The target is a bacterial methylated-DNA--protein-cysteine methyltransferase.

Target sequence: MIGRSIKLSIGDITVWKDDYGIAKITMESGHSSDDSLLLEAQRQLLEYDKGKLKYFELPLSLHGTNFQKKVWNELLNIPWGKTISYSEIANNIGHNKAYRAVGTAVGENPVPIIIPCHRVIRKDGKLGGFALGTLIKYKLLSIENDKYV

Starting binder, a 70-residue minibinder: QEKKKKRSDLLSKLQLELFKAFAEEFRKEHGGSKGEIYAKFFVIKPSNEKQDLFKKIMDALKKELEKIFQ

Structure prediction before any mutation:
């Protein structure tokens, strides 16, 4: 894979691609690929960071189990500025008792931000976990919703 | 090394154009807001026919570009 590091208000990230699309986001720096897909991903991420882009239009290259893909697919349905609970995801994918397994799959999201796992919160209103840490989850929610400012 | 980087970048440009074409066709078929289009088009289902077709086209493009950049 090749990557491009990007400075966002939430922190530095690196976006990675393979031959089939955007494959991973990590919290590291020092990568400088000028690949056209990575430059387009950077453009969209910078616009998102400014509150100007509400949905991403990027080809993704995701690998996982059928269950993981069902969970990640449900995350993509959560609109900008909205949140849902882990139990709502479990119900929506037909596995209403699997909220623990759903939480694991949400945390295993390889492309956070673009696949909006930060929009999943606990039913009691607490944030829960996040692939890139709870501080960053809060910052992402703050971009999308004034109640998290 | 330079040929491989040039081939990879051309593949990415073609991928973006192909992706834009798929997104536009999806909008024509289904309608809805940009948020709804994003959610529907980026759906990674176990048996998503459009994702399978997109991958097949990308495999074919990769193959042809490898021939051109030999």
């Amino acid at each position: 894979m090749i990557g491009r590091s990007i400075k966002l208000s939430i922190g530095d990230i690196t976006v990675w691609k393979d031959d089939y699309g955007i494959a991973k986001i990590t919290m590291e720096s020092g990568h400088s690929s000028d690949d056209s897909l990575l430059l387009e991903a950077q453009r969209q991420l910078l616009e998102y960071d400014k509150g100007k882009l509400k949905y991403f239009e990027l080809p993704l290259s995701l690998h996982g189990t059928n269950f993981q893909k069902k969970v990640w697919n449900e995350l993509l349905n959560i609109p900008w500025g909205k949140t849902i609970s882990y139990s709502e995801i479990a119900n929506n994918i037909g596995h209403n008792k699997a909220y623990r397994a759903v939480g694991t799959a949400v945390g295993e999201n390889p492309v956070p931000i673009i696949i909006p796992c930060h929009r999943v919160i606990r039913k009691d209103g607490k944030l829960g976990g996040f692939a890139l840490g709870t501080l960053i989850k809060y910052k992402l929610l703050s971009i999308e919703n004034d109640k998290y400012v | 090394q330079e040929k491989k980087k040039k081939r990879s970048d051309l593949l990415s440009k073609l991928q973006l154009e192909l992706f834009k074409a798929f997104a536009e066709e999806f909008r024509k078929e289904h309608g809805g807001s940009k948020g709804e289009i994003y959610a529907k088009f980026f759906v990674i289902k176990p048996s998503n026919e459009k994702q399978d077709l997109f991958k097949k086209i990308m495999d074919a493009l990769k193959k042809e570009l490898e021939k051109i950049f030999q």

All structures and binding effects described here are computed predictions, not experimental findings.

The first step is D59→L, in the binder's third helix. Against the target, this variant is predicted to perform on par with the starting design, which remains the baseline. D59 lies against target Y20 and hydrogen-bonds to it. Leucine keeps the contact but cannot form the bond, which suggests that nonpolar contact with the tyrosine is an adequate substitute.

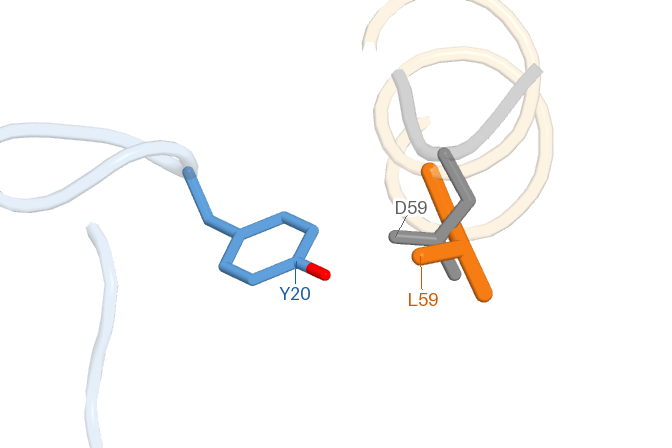
D59→L beside target Y20, with the old side chain in gray, the new one in orange and target residues in blue. These views use one predicted model apiece and draw its polar contacts as dashes; a bond that most other predictions lack is treated as absent in the text.

The next step is L11→P, in the first helix. The binder bearing it is predicted to stick to the target far worse than the baseline, and the change is dropped. L11 rests against target D19, whereas the proline variant cannot be placed reliably on the target. Proline lacks the amide hydrogen needed for helical hydrogen bonding, so it probably distorts a helix that supplies much of the interface.

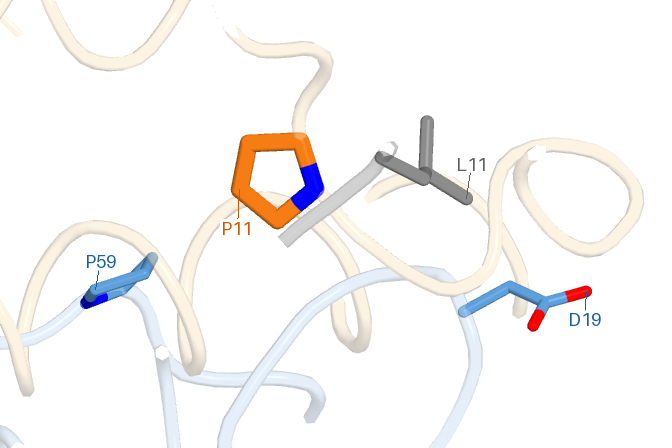
L11→P near target D19 and P59, with the variant laid onto the earlier design's pose.

A39→Y alters the second helix. Modelling places it level with the baseline, so alanine stays. A39 touches target L76, and tyrosine reaches both L76 and Y55. Binder K34 also gains a salt bridge with target E57. There is evidently room for an aromatic ring here, but the added contacts bring no predicted advantage.

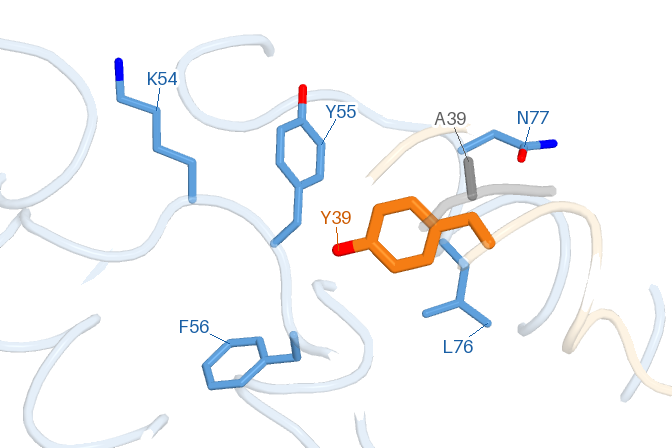
A39→Y among target K54, Y55, F56, L76 and N77.

I44→A shortens a side chain in the loop after the second helix. Against the target, the variant is predicted to perform better than the baseline, and it takes over that role. I44 lies against target L62 and K69, while alanine only grazes N73. The contacts do not explain why giving up this packing helps. One possibility is that a smaller residue lets the loop and neighbouring helix settle more comfortably.

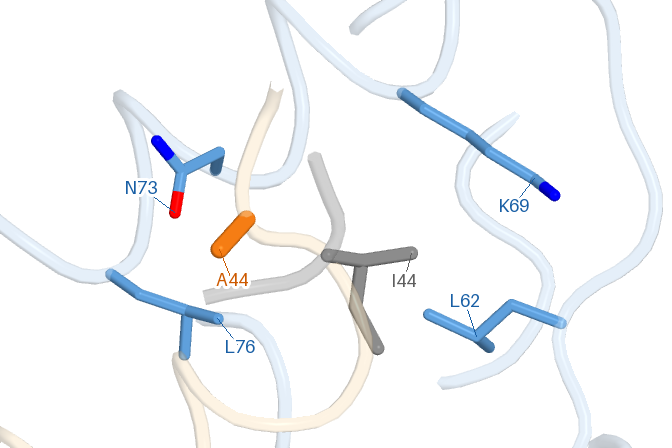
I44→A near target L62, K69, N73 and L76.

The next step, F54→Y, adds a hydroxyl group in the third helix. The binder bearing it is expected to stick better than the baseline, and the change is carried forward with I44→A. F54 touches target P59 in the starting design but has no consistent target contact once A44 is present. Tyrosine brushes P59, and binder K34 forms a salt bridge with target E57. Since the direct contact is so light, the benefit may come from a small adjustment in how the binder sits.

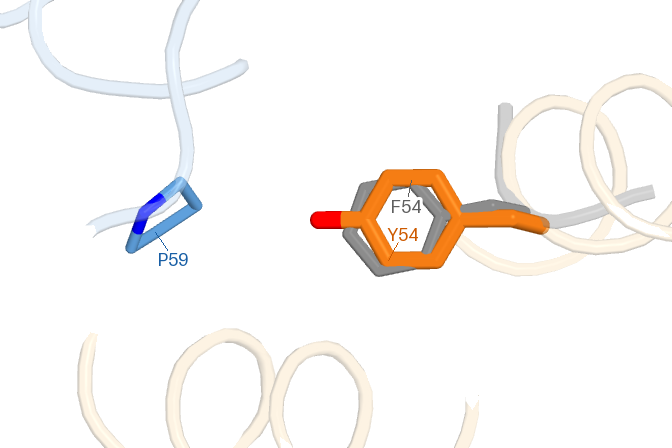
F54→Y beside target P59.

F19→W enlarges an aromatic residue in the first helix. The prediction places it below the baseline, and phenylalanine is retained. Both side chains lie against target E57, L58 and P59, so the contacts alone do not account for the decline. The larger indole ring may fit this stretch less snugly while reaching no new partner.

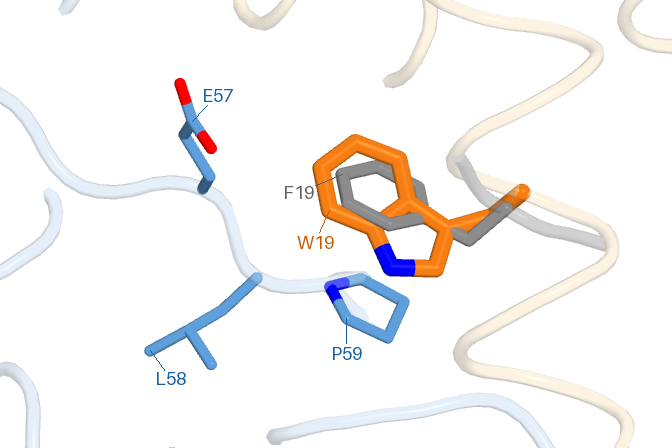
F19→W against target E57, L58 and P59.

E36→R reverses a charge in the second helix. Against the target, this variant is computed to perform worse than the baseline and is set aside. Glutamate and arginine both make only glancing contact with target L76 and N77, so no lost interaction explains the result. The binder is already rich in lysine, and replacing an acid with another base may upset its own charge balance.

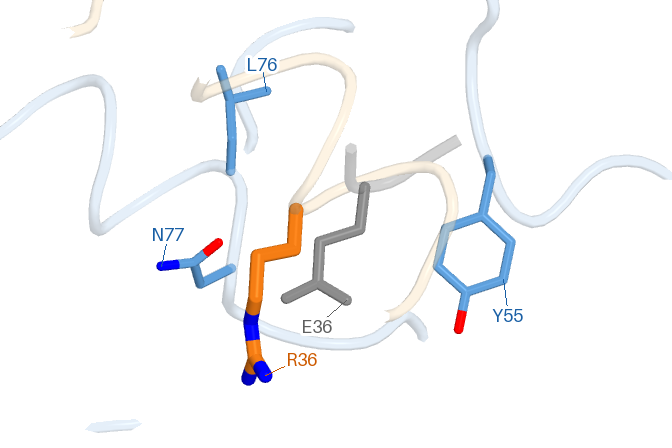
E36→R near target Y55, L76 and N77.

D59→I returns to the third helix. The binder bearing it is predicted to stick as well as the baseline, which is left unchanged. Like leucine before it, isoleucine keeps the contact with target Y20 and gives up the hydrogen bond. The two results together suggest that this bond is dispensable when a nonpolar side chain lies against the tyrosine. The salt bridge from binder K34 to target E57 also disappears without an evident cost, so it is doubtful that this bridge alone explains the gain from F54→Y.

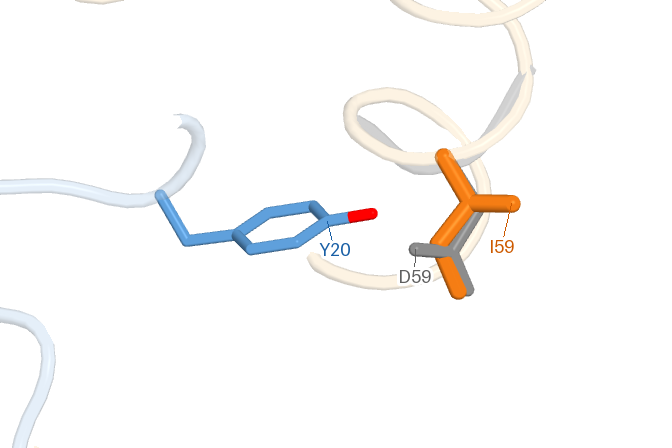
D59→I beside target Y20.

S8→F places an aromatic ring early in the first helix. Modelling ranks it below the baseline, so serine stays. S8 hydrogen-bonds to target D35, while phenylalanine lies against target I2 and D19 instead. A hydroxyl is a good partner for a carboxylate, and the new packing apparently fails to repay the loss of that pairing.

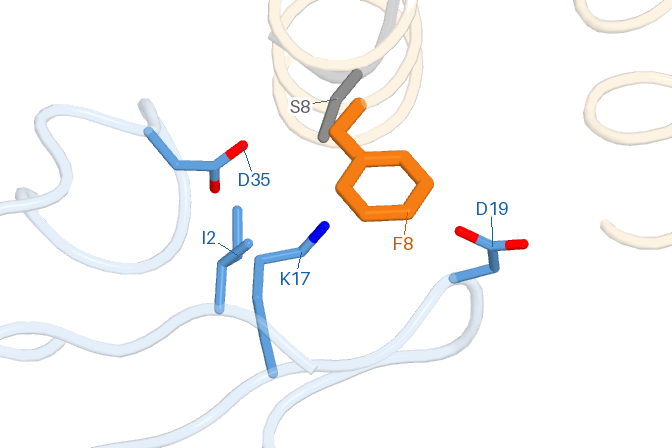
S8→F among target I2, K17, D19 and D35.

V43→M lengthens a side chain at the end of the second helix. Against the target, the variant is predicted to perform on par with the baseline, and it is not adopted. V43 touches target L62 and N73, whereas methionine has no lasting contact with the target. Valine's particular packing therefore seems unnecessary, at least when its replacement is also nonpolar.

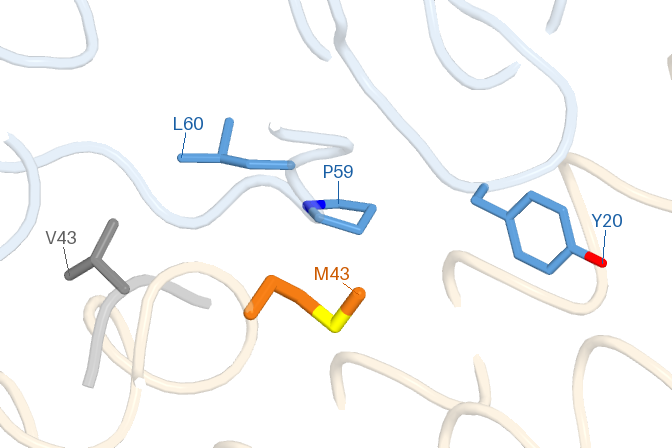
V43→M with target Y20, P59 and L60, the old binder laid onto the new pose.

The next step is S12→R, in the first helix. The binder bearing it is predicted to stick far worse than the baseline, and the change is discarded. S12 hydrogen-bonds to target K17 and D35 and lies against L37. With arginine, no dependable bound arrangement emerges. Although arginine could in principle pair with D35, it is probably too long for the space serine occupies, and it brings a positive charge toward K17.

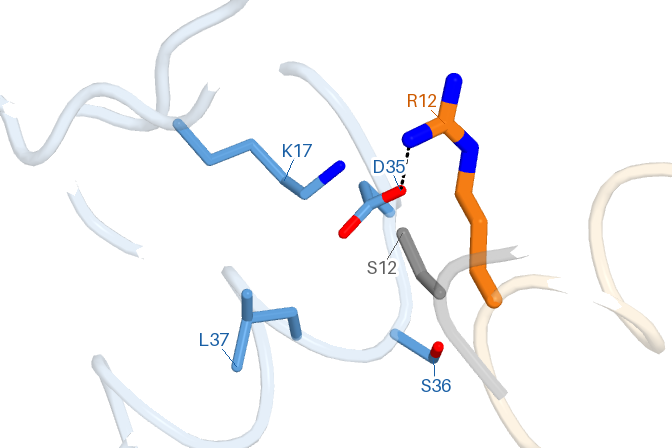
S12→R among target K17, D35, S36 and L37.

D9→Y alters the same helix one turn earlier. The prediction puts it far below the baseline, so aspartate is kept. D9 hydrogen-bonds to both the side chain and the backbone of target S36, despite lying near the like charge of target D35. Tyrosine rests against S36 and has only a backbone hydrogen bond with it.

Nearby contacts shift too. Binder L11 leaves target D19, binder K13 trades its packing against S36 for a backbone hydrogen bond, and binder K55 meets target Y20. The likely lesson is that aspartate's hydrogen bonds position the helix, and that they are worth more than relief from the nearby repulsion.

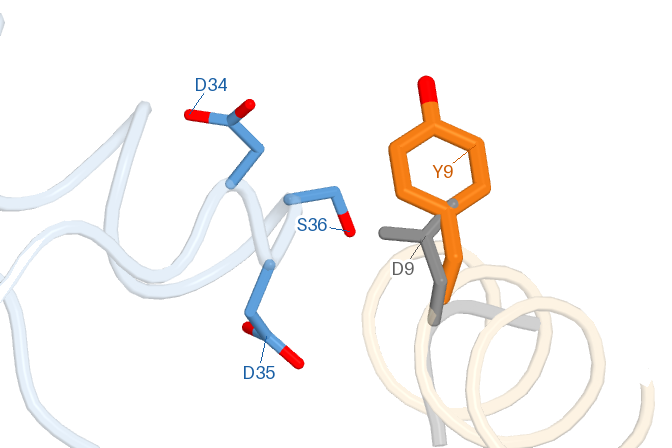
D9→Y beside target D34, D35 and S36.

S12→K puts a different base in the first helix. Against the target, this variant is predicted to perform far worse than the baseline and is not kept. As with arginine, the model finds no convincing complex to replace the one in which serine bonds to target K17 and D35. Both replacements are long and positive, so their failure cannot separate the effect of size from that of charge.

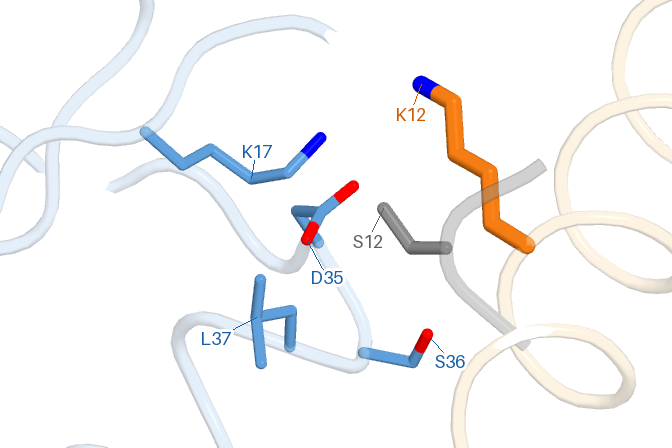
S12→K among target K17, D35, S36 and L37.

I37→E introduces an acid into the second helix. The binder bearing it is expected to stick better than the baseline, and the change joins I44→A and F54→Y in a new baseline. Neither isoleucine nor glutamate makes a persistent target contact, so the interface offers no direct explanation. Glutamate may suit a solvent-facing position better, or it may steady the helix through nearby binder lysines. A charge effect would be consistent with the decline on removing the neighbouring acid in E36→R.

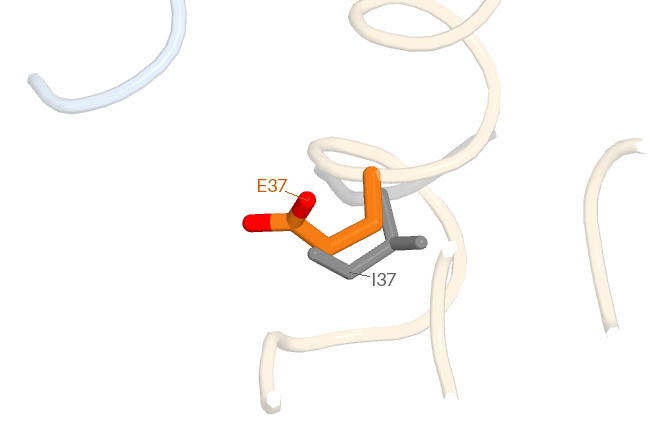
I37→E, with no target residue close enough to be drawn.

S47→F lies in the loop leading to the third helix. Modelling places it far below the baseline, and serine is retained. Neither residue engages the target consistently, yet the hydrogen bond between binder S8 and target D35 is lost. The effect is presumably indirect: a bulky ring in place of a small polar residue may reshape the loop and alter how the helices meet the target.

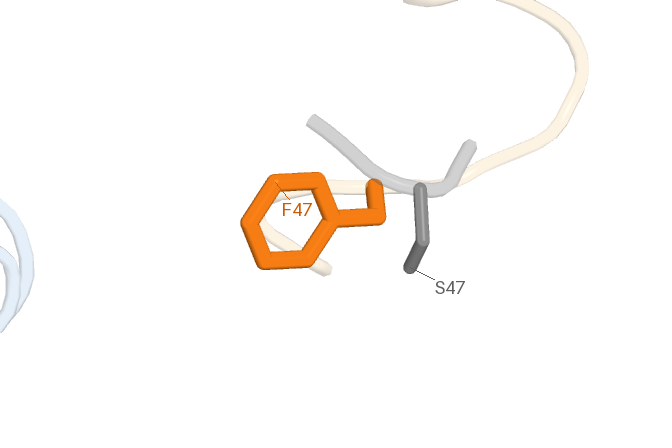
S47→F, with no target residue near enough to show.

V43→K brings a charge to the end of the second helix. Against the target, the variant is predicted to perform far worse than the baseline and is dropped. In this baseline V43 rests against target N73, while lysine only skims N73 and N77. Binder K40 also loses its packing against target N73 and L76, and binder F42 loses target L60. Since the similarly long methionine was tolerated in an earlier baseline, charge is a likelier cause than length.

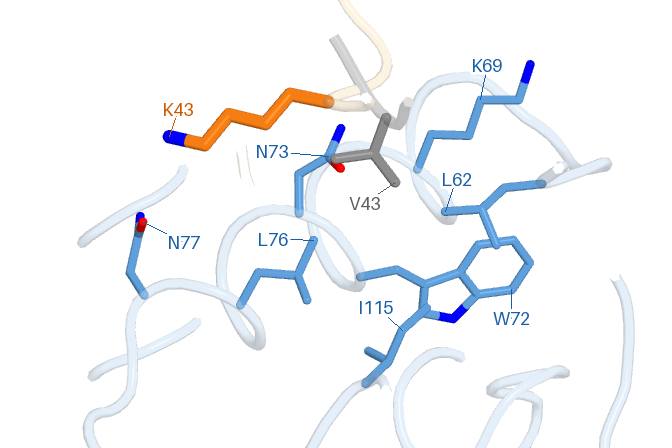
V43→K near target L62, K69, W72, N73, L76, N77 and I115.

K40→M removes a charge from the same helix. The binder bearing it is predicted to stick worse than the baseline, so lysine stays. K40 lies along target N73 and L76 and hydrogen-bonds to N77, whereas methionine holds no regular contact. Binder F42 also loses target P59 and L60, and binder S8 loses its bond to target D35. Lysine appears to suit this site because its hydrocarbon stem can pack while its amino group bonds, and methionine cannot supply that amino group.

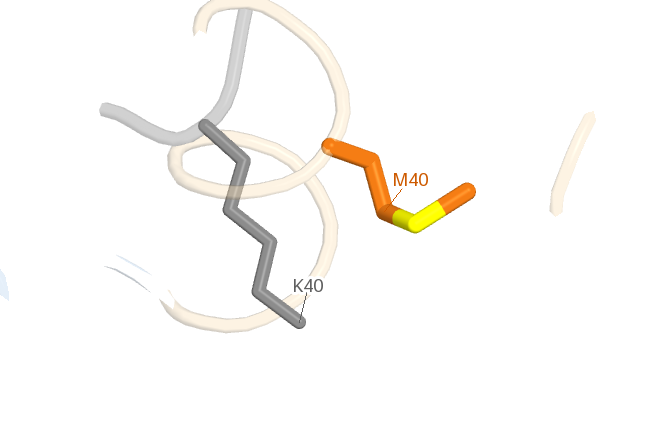
K40→M with the old binder laid onto the new pose and no target residue close enough to be drawn.

The best design overall carries I37→E/I44→A/F54→Y. It is predicted to bind far better than the starting design, and its interface is modelled with confidence.

Final sequence: QEKKKKRSDLLSKLQLELFKAFAEEFRKEHGGSKGEEYAKFFVAKPSNEKQDLYKKIMDALKKELEKIFQ

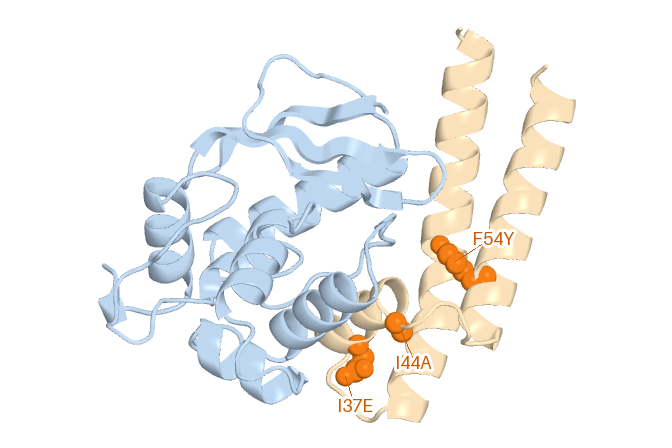
The whole final complex, with the target in pale blue, the binder in pale orange and the side chains that differ from the start as orange spheres.

Against this target, the predictions favor an unbroken first helix that presents short polar side chains to target K17, D35 and S36. Binder S8 and S12 hydrogen-bond to K17 and D35, and binder D9 to S36. Further along, phenylalanine is preferred to tryptophan at binder position 19, against target E57, L58 and P59. In the second helix, the predictions favor lysine at 40 to span target N73, L76 and N77, and a nonpolar residue at 43. Binder F42, never varied, covers target P59 and L60. Binder position 39 accepts alanine or tyrosine, and position 59 accepts aspartate, leucine or isoleucine against target Y20.

The predicted gains come from positions with little or no final target contact: glutamate at 37, alanine at 44 and tyrosine at 54. The substitutions the predictions disfavor include proline at 11, aromatic rings at 8, 9 and 47, long basic side chains at 12, 36 and 43, and methionine at 40. Overall, they favor preserving the compact hydrogen-bond network of the first helix and refining its surroundings over adding bulk to gain contact.